Interviewer: The binder covers a largely helical patch on a CHAT domain-containing protein from a Bacteroidota bacterium, along with neighbouring strands and loops.
The target is: MNYLLIDESDPGDIFECEGEVLKTFFSSTKIFNSKESLELIRKNNHIEQRLKKNDSNYFNIVQFSAHGNYTAKTRTNLEYSAIVKRRGTKDTEIFRPDSIVRTGLKTDIFFSTNCETFNSLFIDVIKHYKGVSNFIAPVNSPYIGNTLIFSMMFYNILLRRIRINATKITNENIIESFKLAKSSYKKYNSKEDFRLYNCKYDKVFK
The starting antibody Fv, numbered sequentially along each chain, is: VH: EVQLVQSGAEVKKPGESLRISCKGSGYTSTVLVISWVRQMPGKGLEWMGRIWVYFNSANYSPSFQGHVTLSADKSISTAYLQWSSLKASDTAIYYCARFGTPNKPDEESWGQGTLVTVSS VL: DIQMTQSPSSLSASVGDRVTITCRASQSIDDDLNWYQQKPGKAPKLLIYAASNLKSGVPSRFSGRLSGTDFTLTISSLQPEDFATYYCQQDDSLSFTFGQGTKVEIK

Folding the sequences together gives this model.
């Protein structure tokens, strides 16, 4: 399993630890396997350039923890969407929907915890690019702590399924793990609206 | 129904520049993705690259990277294929195509093709 | 980079014959393979997607199969209108790769 964690959450947030917590979580759940890798990227305004330099841009899991920004008439009629690094009231754009294409990023799961990134611009790029098999992101603006809780619910369920069955990561395992994580999370907090887009089936799971 | 209409045939000399166009209509998505496919005389099909018209962002086949430029004007839903310096080996029919999304093959459409002839 | 090896490059057959065209991928591509038909002077036309699914309006005499990295297009009973060149096409996230083509000539 190859993991890429990108954490550009706001410096000084009490939850500025999402990337480090997930790094520890994935490290502690690894079977001793020299072929697994984990990378955490922080304090980098040039993520797109960083990803272009990789010899292989394939990861089983990419988690992107930063902020979302957009301009829209409605959520389905967006004119702009980006993942941003936020410092005070200033947003610095670090990743756009078309950055997926320009970097050649391939992944079984692109998990965005960034506000309102489950939108038509990201989905339309993923739909036509086909290198991101599953896109998980919120429709609304979740609290940072709650994004971590949901992420860990999902990853714990997914990794247990893969390890118990000694199987590869698959669309079926990802979709079923998302459904179970979503069902469990709603009992805790029904406010955040994470969704999964699966590219192969061209289908949204709520 | 999506329609793709290409610019007309071109006759050029080696070293000249050229830009051909592909205009899309009849689609409801805010994102139009256009691929370009070359077919040399008596030869097979070669995918050259594609462009996301809305973003003016393209990716290229390794064989064509650096040899052509893809661009777009979203205000008129038009994609462009451009050479800065044509060669005789660029003589071909160039198709634009919108490939279908997963499980929606009926959305696929092709332009009529543009014949480009490069001769001294 | 994925290479698609298509065979034969050409064949001649009579109306009513069963025709089989083969495409091999250089590595596993699951079912991400399409089959196209192109008649002279026309744009290519999609016949089969995801290795085995007929596009709407395509005659049932066309079928597709996969086994590992080997893909086949079969025309169960060749008709006069099936004179064309056939291409397999791999659909990858970074690039698309066409096979070399198979020209089918009617005797």
What does that surface offer?

Designer: Target P97, V101, L121, V125, H128 and Y129 offer nonpolar and ring surfaces, bordered by charged residues such as D98, R102, D124, K130 and K200. All structures and outcomes here are computed, not measured. Each round is compared with the parent, the best design so far.

Interviewer: Heavy F55, in CDR-H2, rests against target P97, D98, L121 and V125. Which direction does predicted binding move with F55→R?

Designer: Sharply downward. No reliable pose emerges. Arginine probably suits this mostly nonpolar spot poorly, even with target D98 nearby.

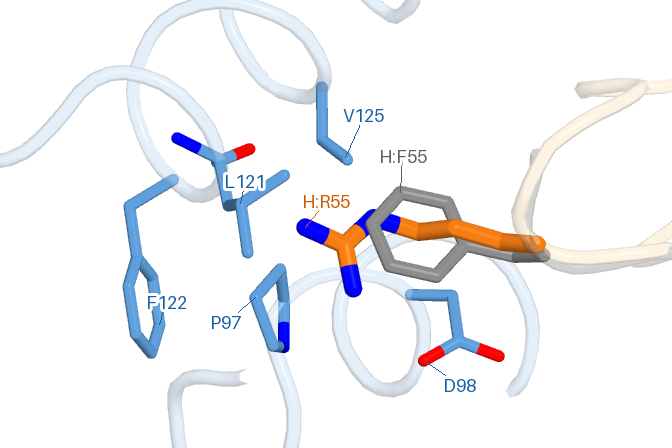
Heavy F55→R is overlaid on the parent's pose near target P97, D98, L121 and V125, with the old side chain gray, the new one orange and target residues blue. Throughout, dashed lines are the polar contacts of just the one model drawn; some don't hold up in repeat predictions, and the text doesn't count them.

Interviewer: Heavy S57, in the same loop, hydrogen-bonds to target D98 and R102. S57→V: keep or toss?

Designer: Keep; predicted binding improves greatly, and this becomes the parent. Valine lies against target V101 and R102, while heavy N59 loses its contact with V101. Covering nonpolar surface, including arginine's hydrocarbon stem, seems worth more than hydrogen bonds that water could also supply.

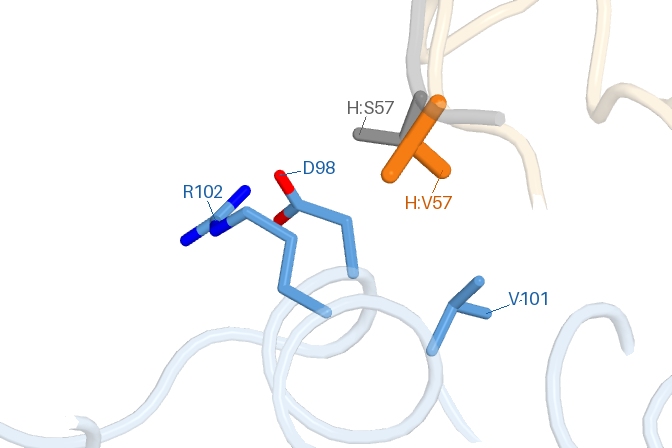
Heavy S57→V is shown with target D98, V101 and R102.

Interviewer: Heavy N103, in CDR-H3, hydrogen-bonds to the backbone of target Y201 and D202. Is N103→W harmful or helpful to the complex?

Designer: Harmful, in the prediction. Tryptophan reaches target K127, C199 and K200 and hydrogen-bonds to D202. Light S93 gains a bond to target K106, but heavy T101 loses target K127, and light D31 loses its salt bridge to target K200. The ring may gain its contacts at its neighbours' expense.

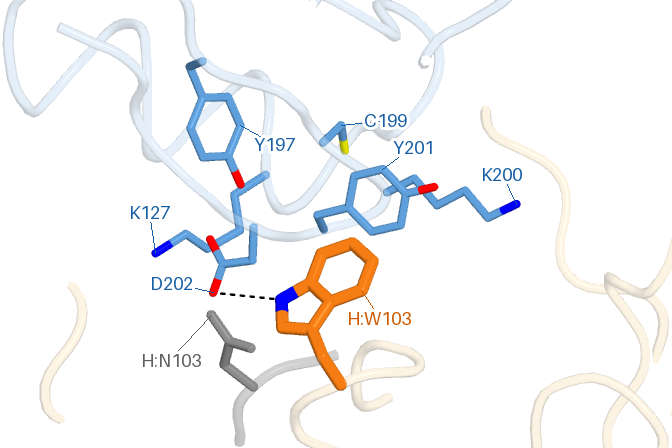
Heavy N103→W is shown with target K127, C199, K200, Y201 and D202.

Interviewer: In this parent, heavy F55 touches target P97, D98 and V125. Does F55→L cost us anything?

Designer: Yes, much of the predicted binding is lost, and the model cannot place the binder with confidence. Leucine is hydrophobic too, so the spot may need the breadth and flatness of a ring.

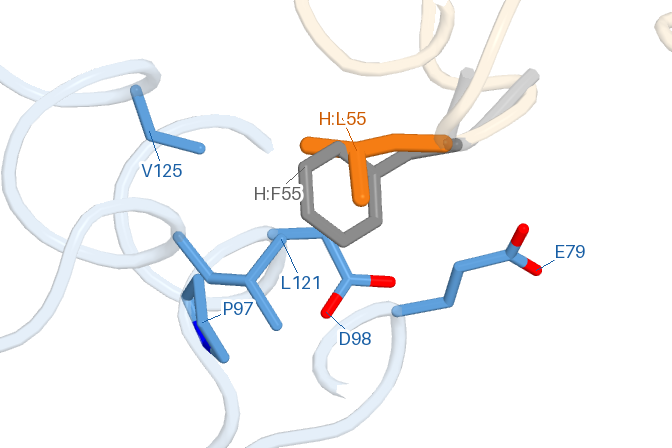
Heavy F55→L is shown with target P97, D98, L121 and V125.

Interviewer: Back at heavy N103, with its bonds to the target backbone, what does N103→I do to the strength of the complex?

Designer: It is predicted to weaken it greatly. Isoleucine still meets target Y201 and D202, but its side chain cannot hydrogen-bond. Branching close to the backbone may also restrict the loop's shape.

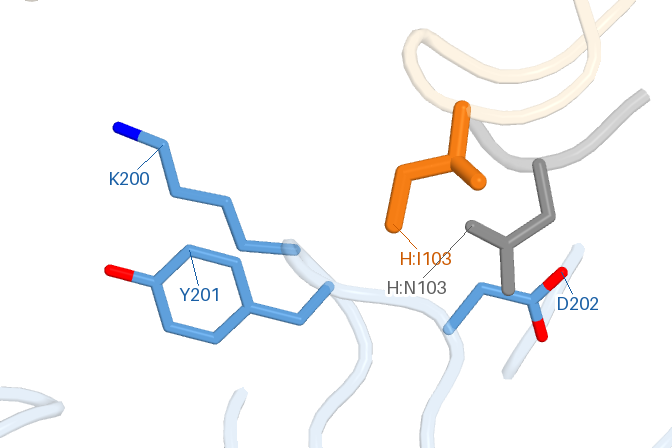
Heavy N103→I is shown with target K200, Y201 and D202.

Interviewer: Heavy P105 and E108, both in CDR-H3, make no lasting contact with the target. Would P105→L + E108→T leave the antibody binding any differently from the parent?

Designer: Yes, more weakly, by the prediction. Neither new residue engages the target, so contacts don't explain it. The loop's shape may change, but the two mutations can't be separated.

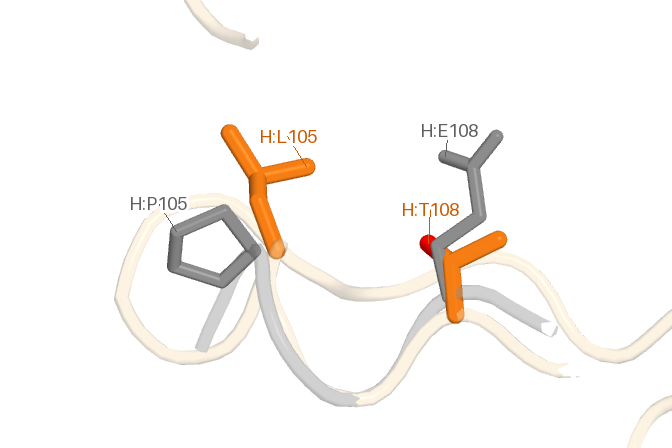
Heavy P105→L + E108→T is shown, with no target residue close enough to draw.

Interviewer: Heavy R50, in CDR-H2, hydrogen-bonds to the backbone of target H128. Which way does binding go with R50→L?

Designer: The prediction falls steeply, with no trustworthy pose. Leucine lacks arginine's reach and hydrogen-bond donors, either of which could matter here.

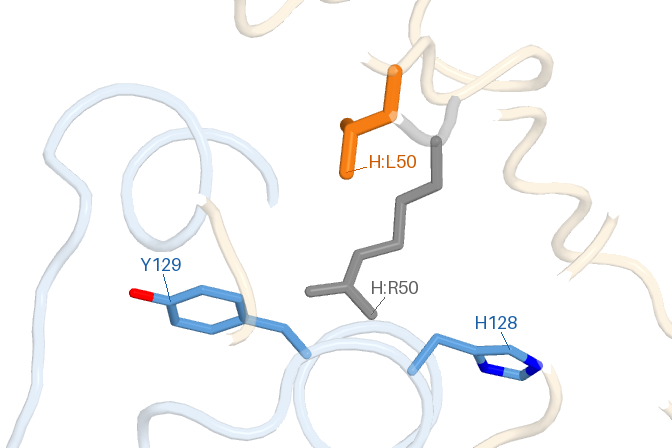
Heavy R50→L is shown with target H128 and Y129.

Interviewer: Heavy V33, in CDR-H1, sits against target H128. Do we keep or toss V33→S?

Designer: Toss; predicted binding is far worse, and the docking becomes uncertain. Serine is smaller and polar, so it probably removes a nonpolar support for the histidine ring.

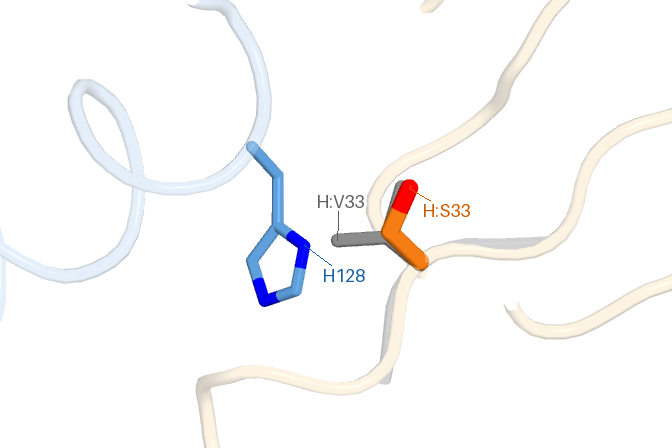
Heavy V33→S is overlaid on the parent's pose beside target H128.

Interviewer: The parent still has heavy N103 bonded to the backbone of target Y201 and D202. Does N103→V help or harm?

Designer: It does great harm in the model, which finds no convincing pose. Valine shares isoleucine's branching and lack of polar groups. Both fare worse than the larger tryptophan, so size alone is an unlikely explanation.

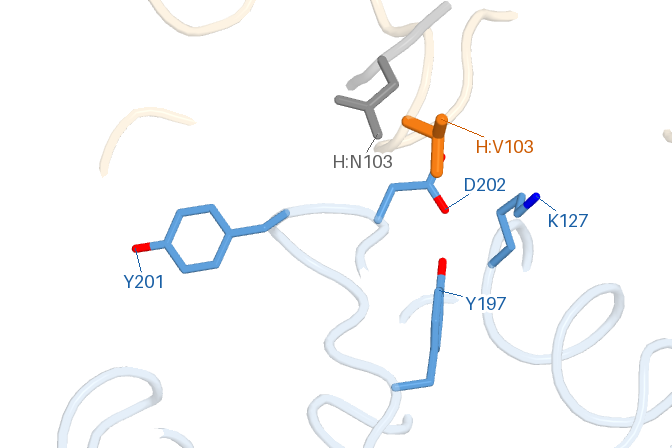
Heavy N103→V is overlaid on the parent's pose near target K127, Y197, Y201 and D202.

Interviewer: Heavy T30, in CDR-H1, hydrogen-bonds to target D124. Is there a cost to T30→E?

Designer: No real cost; predicted binding holds, and the parent stays. Glutamate only grazes target N77 and D124. The hydrogen bond seems dispensable, perhaps because it lies at the rim, where a like charge can turn toward water.

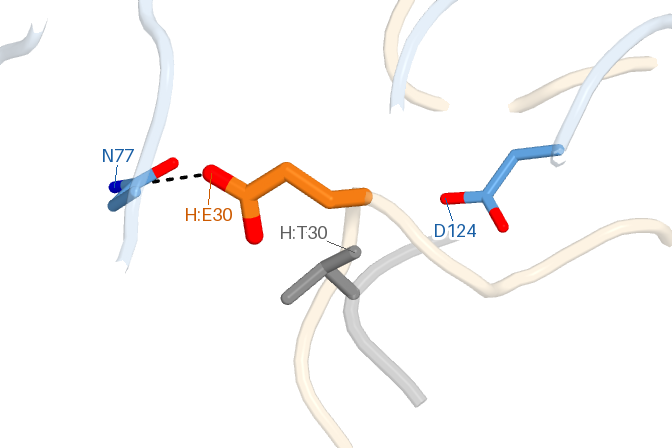
Heavy T30→E is shown with target N77 and D124.

Interviewer: Light D32, in CDR-L1, forms a salt bridge with target K200. What does D32→V do to the complex's strength?

Designer: Nothing notable in the prediction, so it isn't carried forward. Valine has no stable contact, and light D31 loses its bridge to that lysine too. These charge pairs probably add little, as is common for exposed salt bridges.

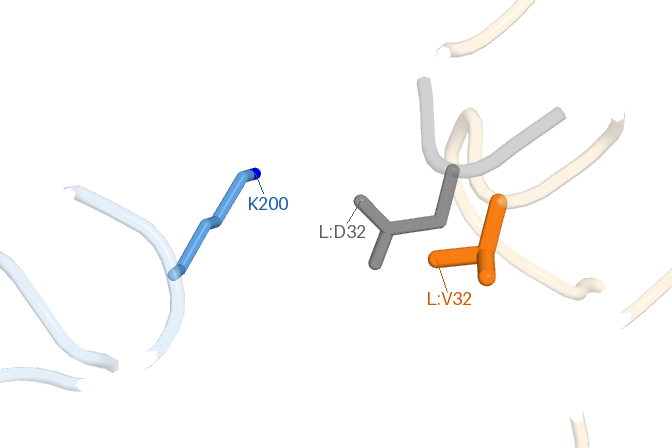
Light D32→V is shown with target K200.

Interviewer: Heavy W52, in CDR-H2, contacts target V101, V125, H128 and Y129, and heavy N103 bonds to the target backbone. Would W52→F + N103→G bind any differently?

Designer: Yes, it is expected to bind more strongly, and it becomes the parent. Phenylalanine keeps target V101, H128 and Y129, glycine just brushes target D202, and heavy N59 gains a bond to the backbone of target V101. A smaller ring may fit better, or glycine may relax CDR-H3; neither gets the credit alone. Asparagine's bonds are evidently not essential in this combination.

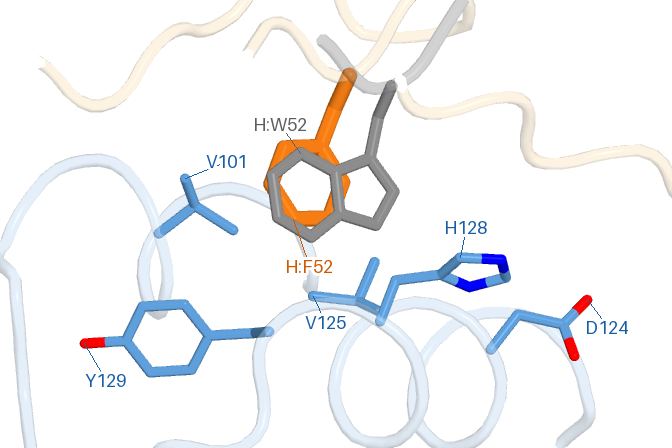
Heavy W52→F is shown with target V101, V125, H128 and Y129.

Interviewer: Light L94, in CDR-L3, touches target G104, K106 and Y129. Where does binding move with L94→V?

Designer: Upward in the prediction, giving a new parent. Valine keeps target K106 and Y129. Heavy F52 now reaches target V125, heavy N59 meets target Y129, and light D91 gains a backbone hydrogen bond with target K130. Heavy R50 and N59 lose bonds to the backbone of target Y129 and V101, respectively. The shorter side chain plausibly lets both chains settle more snugly.

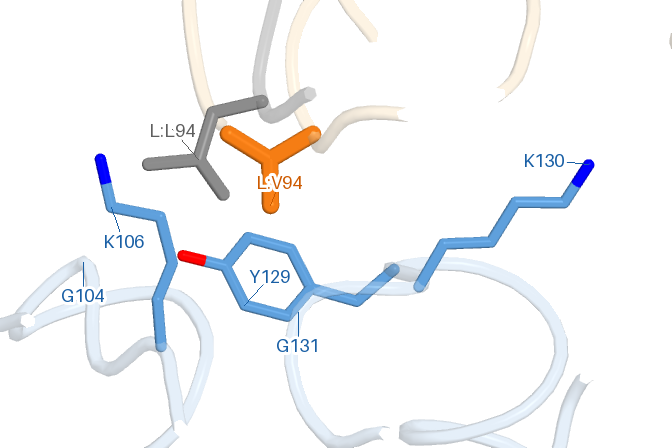
Light L94→V is shown with target G104, K106, Y129 and K130.

Interviewer: Heavy F55 still lies against target P97, D98 and V125. On this parent, is F55→R one to keep or toss?

Designer: Toss; modelled binding drops sharply. Arginine touches target D98 and V125, but the pose shifts. Heavy Y54 loses its bond to the backbone of target E79, and heavy P102 loses target K127. The phenyl ring probably helps seat the whole binder.

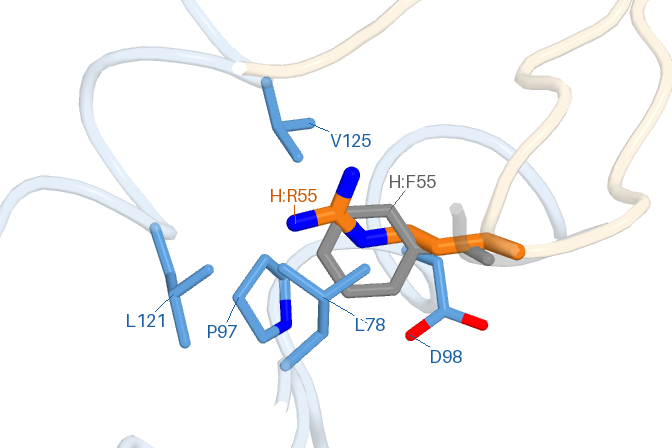
Heavy F55→R is shown with target P97, D98, L121 and V125.

Interviewer: Take that same heavy F55 with light S93, which has no persistent target contact in this parent. Is heavy F55→N + light S93→L harmful or helpful?

Designer: Very harmful, as predicted, and the binder adopts a different pose. Asparagine only skims target L121 and V125, while leucine lands on target F118 and I123. Losing the ring is the likely cause, given the other heavy F55 variants, though leucine's part isn't isolated.

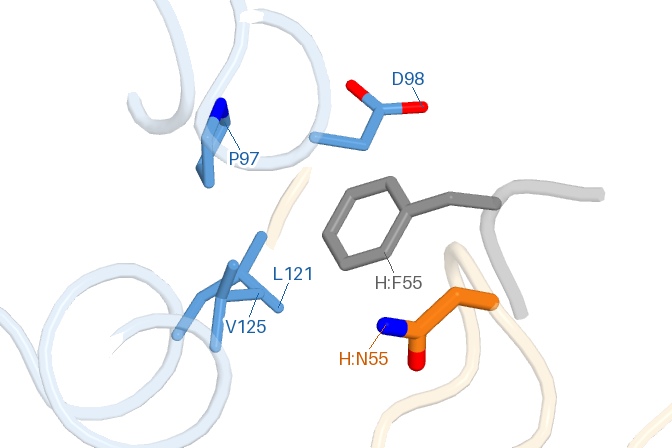
Heavy F55→N is shown with target P97, D98, L121 and V125.

Interviewer: Heavy G103 hardly reaches target D202, and light V94 contacts target K106 and Y129. Does heavy G103→K + light V94→L cost any binding?

Designer: Yes, the predicted loss is large. Lysine meets target D202 and bonds to its backbone, leucine keeps valine's partners, and heavy F55 gains target L121. But the heavy F52 contact with target V125 goes, as do the bonds from heavy Y54 to target E79 and from the light D91 backbone to target K130. Restoring leucine probably undoes the earlier gain, and lysine may add to the damage.

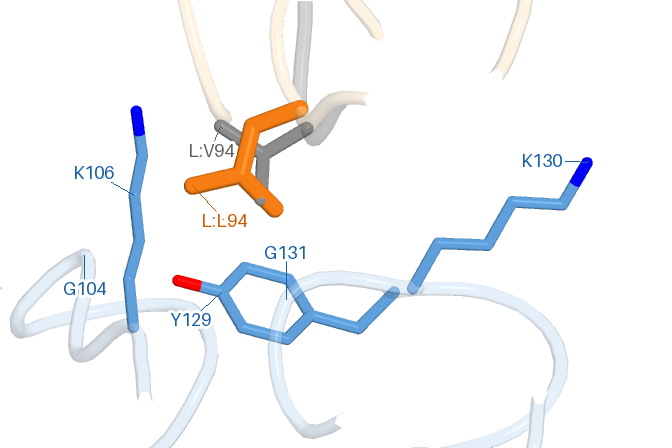
Light V94→L is shown with target G104, K106, Y129 and K130.

Interviewer: Heavy G100, in CDR-H3, has no regular contact with the target. How does G100→Q affect the strength of the complex?

Designer: It weakens it, according to the model. Glutamine barely reaches target K130. Heavy T30 bonds to target D124 and heavy R50 to the backbone of target H128 and Y129, but heavy P102 loses target K127 and C199. A side chain here may push the loop out of place.

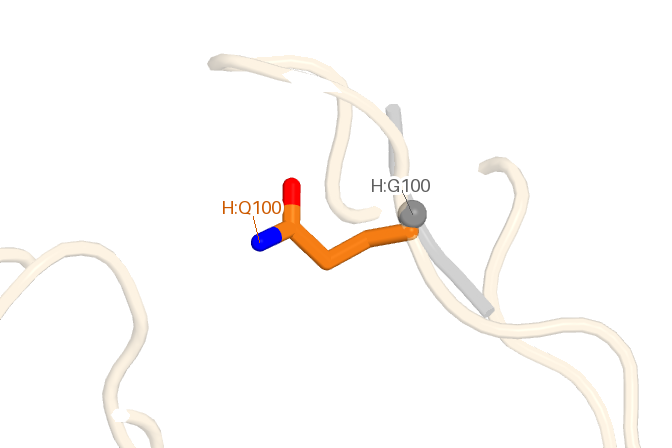
Heavy G100→Q is shown, with no target residue near enough to draw.

Interviewer: Which design is best overall?

Designer: The one carrying heavy W52→F + S57→V + N103→G and light L94→V. It is predicted to bind far better than the start, with a confidently modelled interface.
Its sequence is: VH: EVQLVQSGAEVKKPGESLRISCKGSGYTSTVLVISWVRQMPGKGLEWMGRIFVYFNVANYSPSFQGHVTLSADKSISTAYLQWSSLKASDTAIYYCARFGTPGKPDEESWGQGTLVTVSS VL: DIQMTQSPSSLSASVGDRVTITCRASQSIDDDLNWYQQKPGKAPKLLIYAASNLKSGVPSRFSGRLSGTDFTLTISSLQPEDFATYYCQQDDSVSFTFGQGTKVEIK

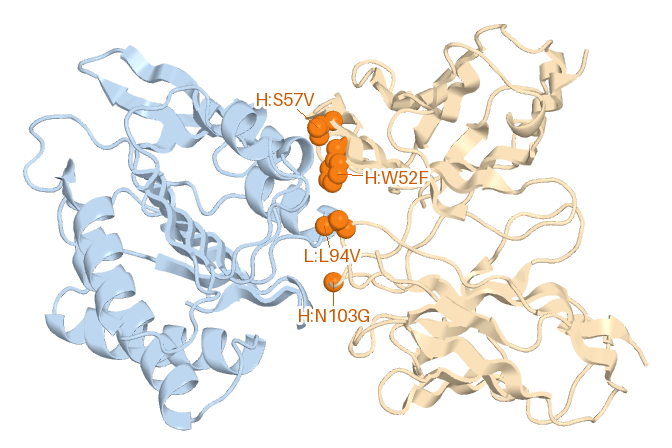
The whole final complex is shown with the target pale blue, the binder pale orange and the side chains that differ from the start as orange spheres.

Interviewer: So what does this target want from a binder?

Designer: The predictions favor well-fitted nonpolar contact across its helices. That means phenylalanine at heavy 55 over target P97 and V125, an aromatic ring at heavy 52 among target V101, V125, H128 and Y129, and valine at heavy 57 against target V101 and R102. Heavy 33 does better with valine than serine beside target H128, and light 94 with valine than leucine beside target K106 and Y129.

They also favor keeping heavy R50, although it has no steady target contact in the best design, and glycine at heavy 100. Heavy 103 does best with asparagine, or with glycine alongside heavy F52. The polar contacts of heavy T30 and light D32 look negotiable. What the predictions discourage is removing the heavy 55 ring, putting branched or bulky residues at heavy 103, and adding contacts that displace those of their neighbours.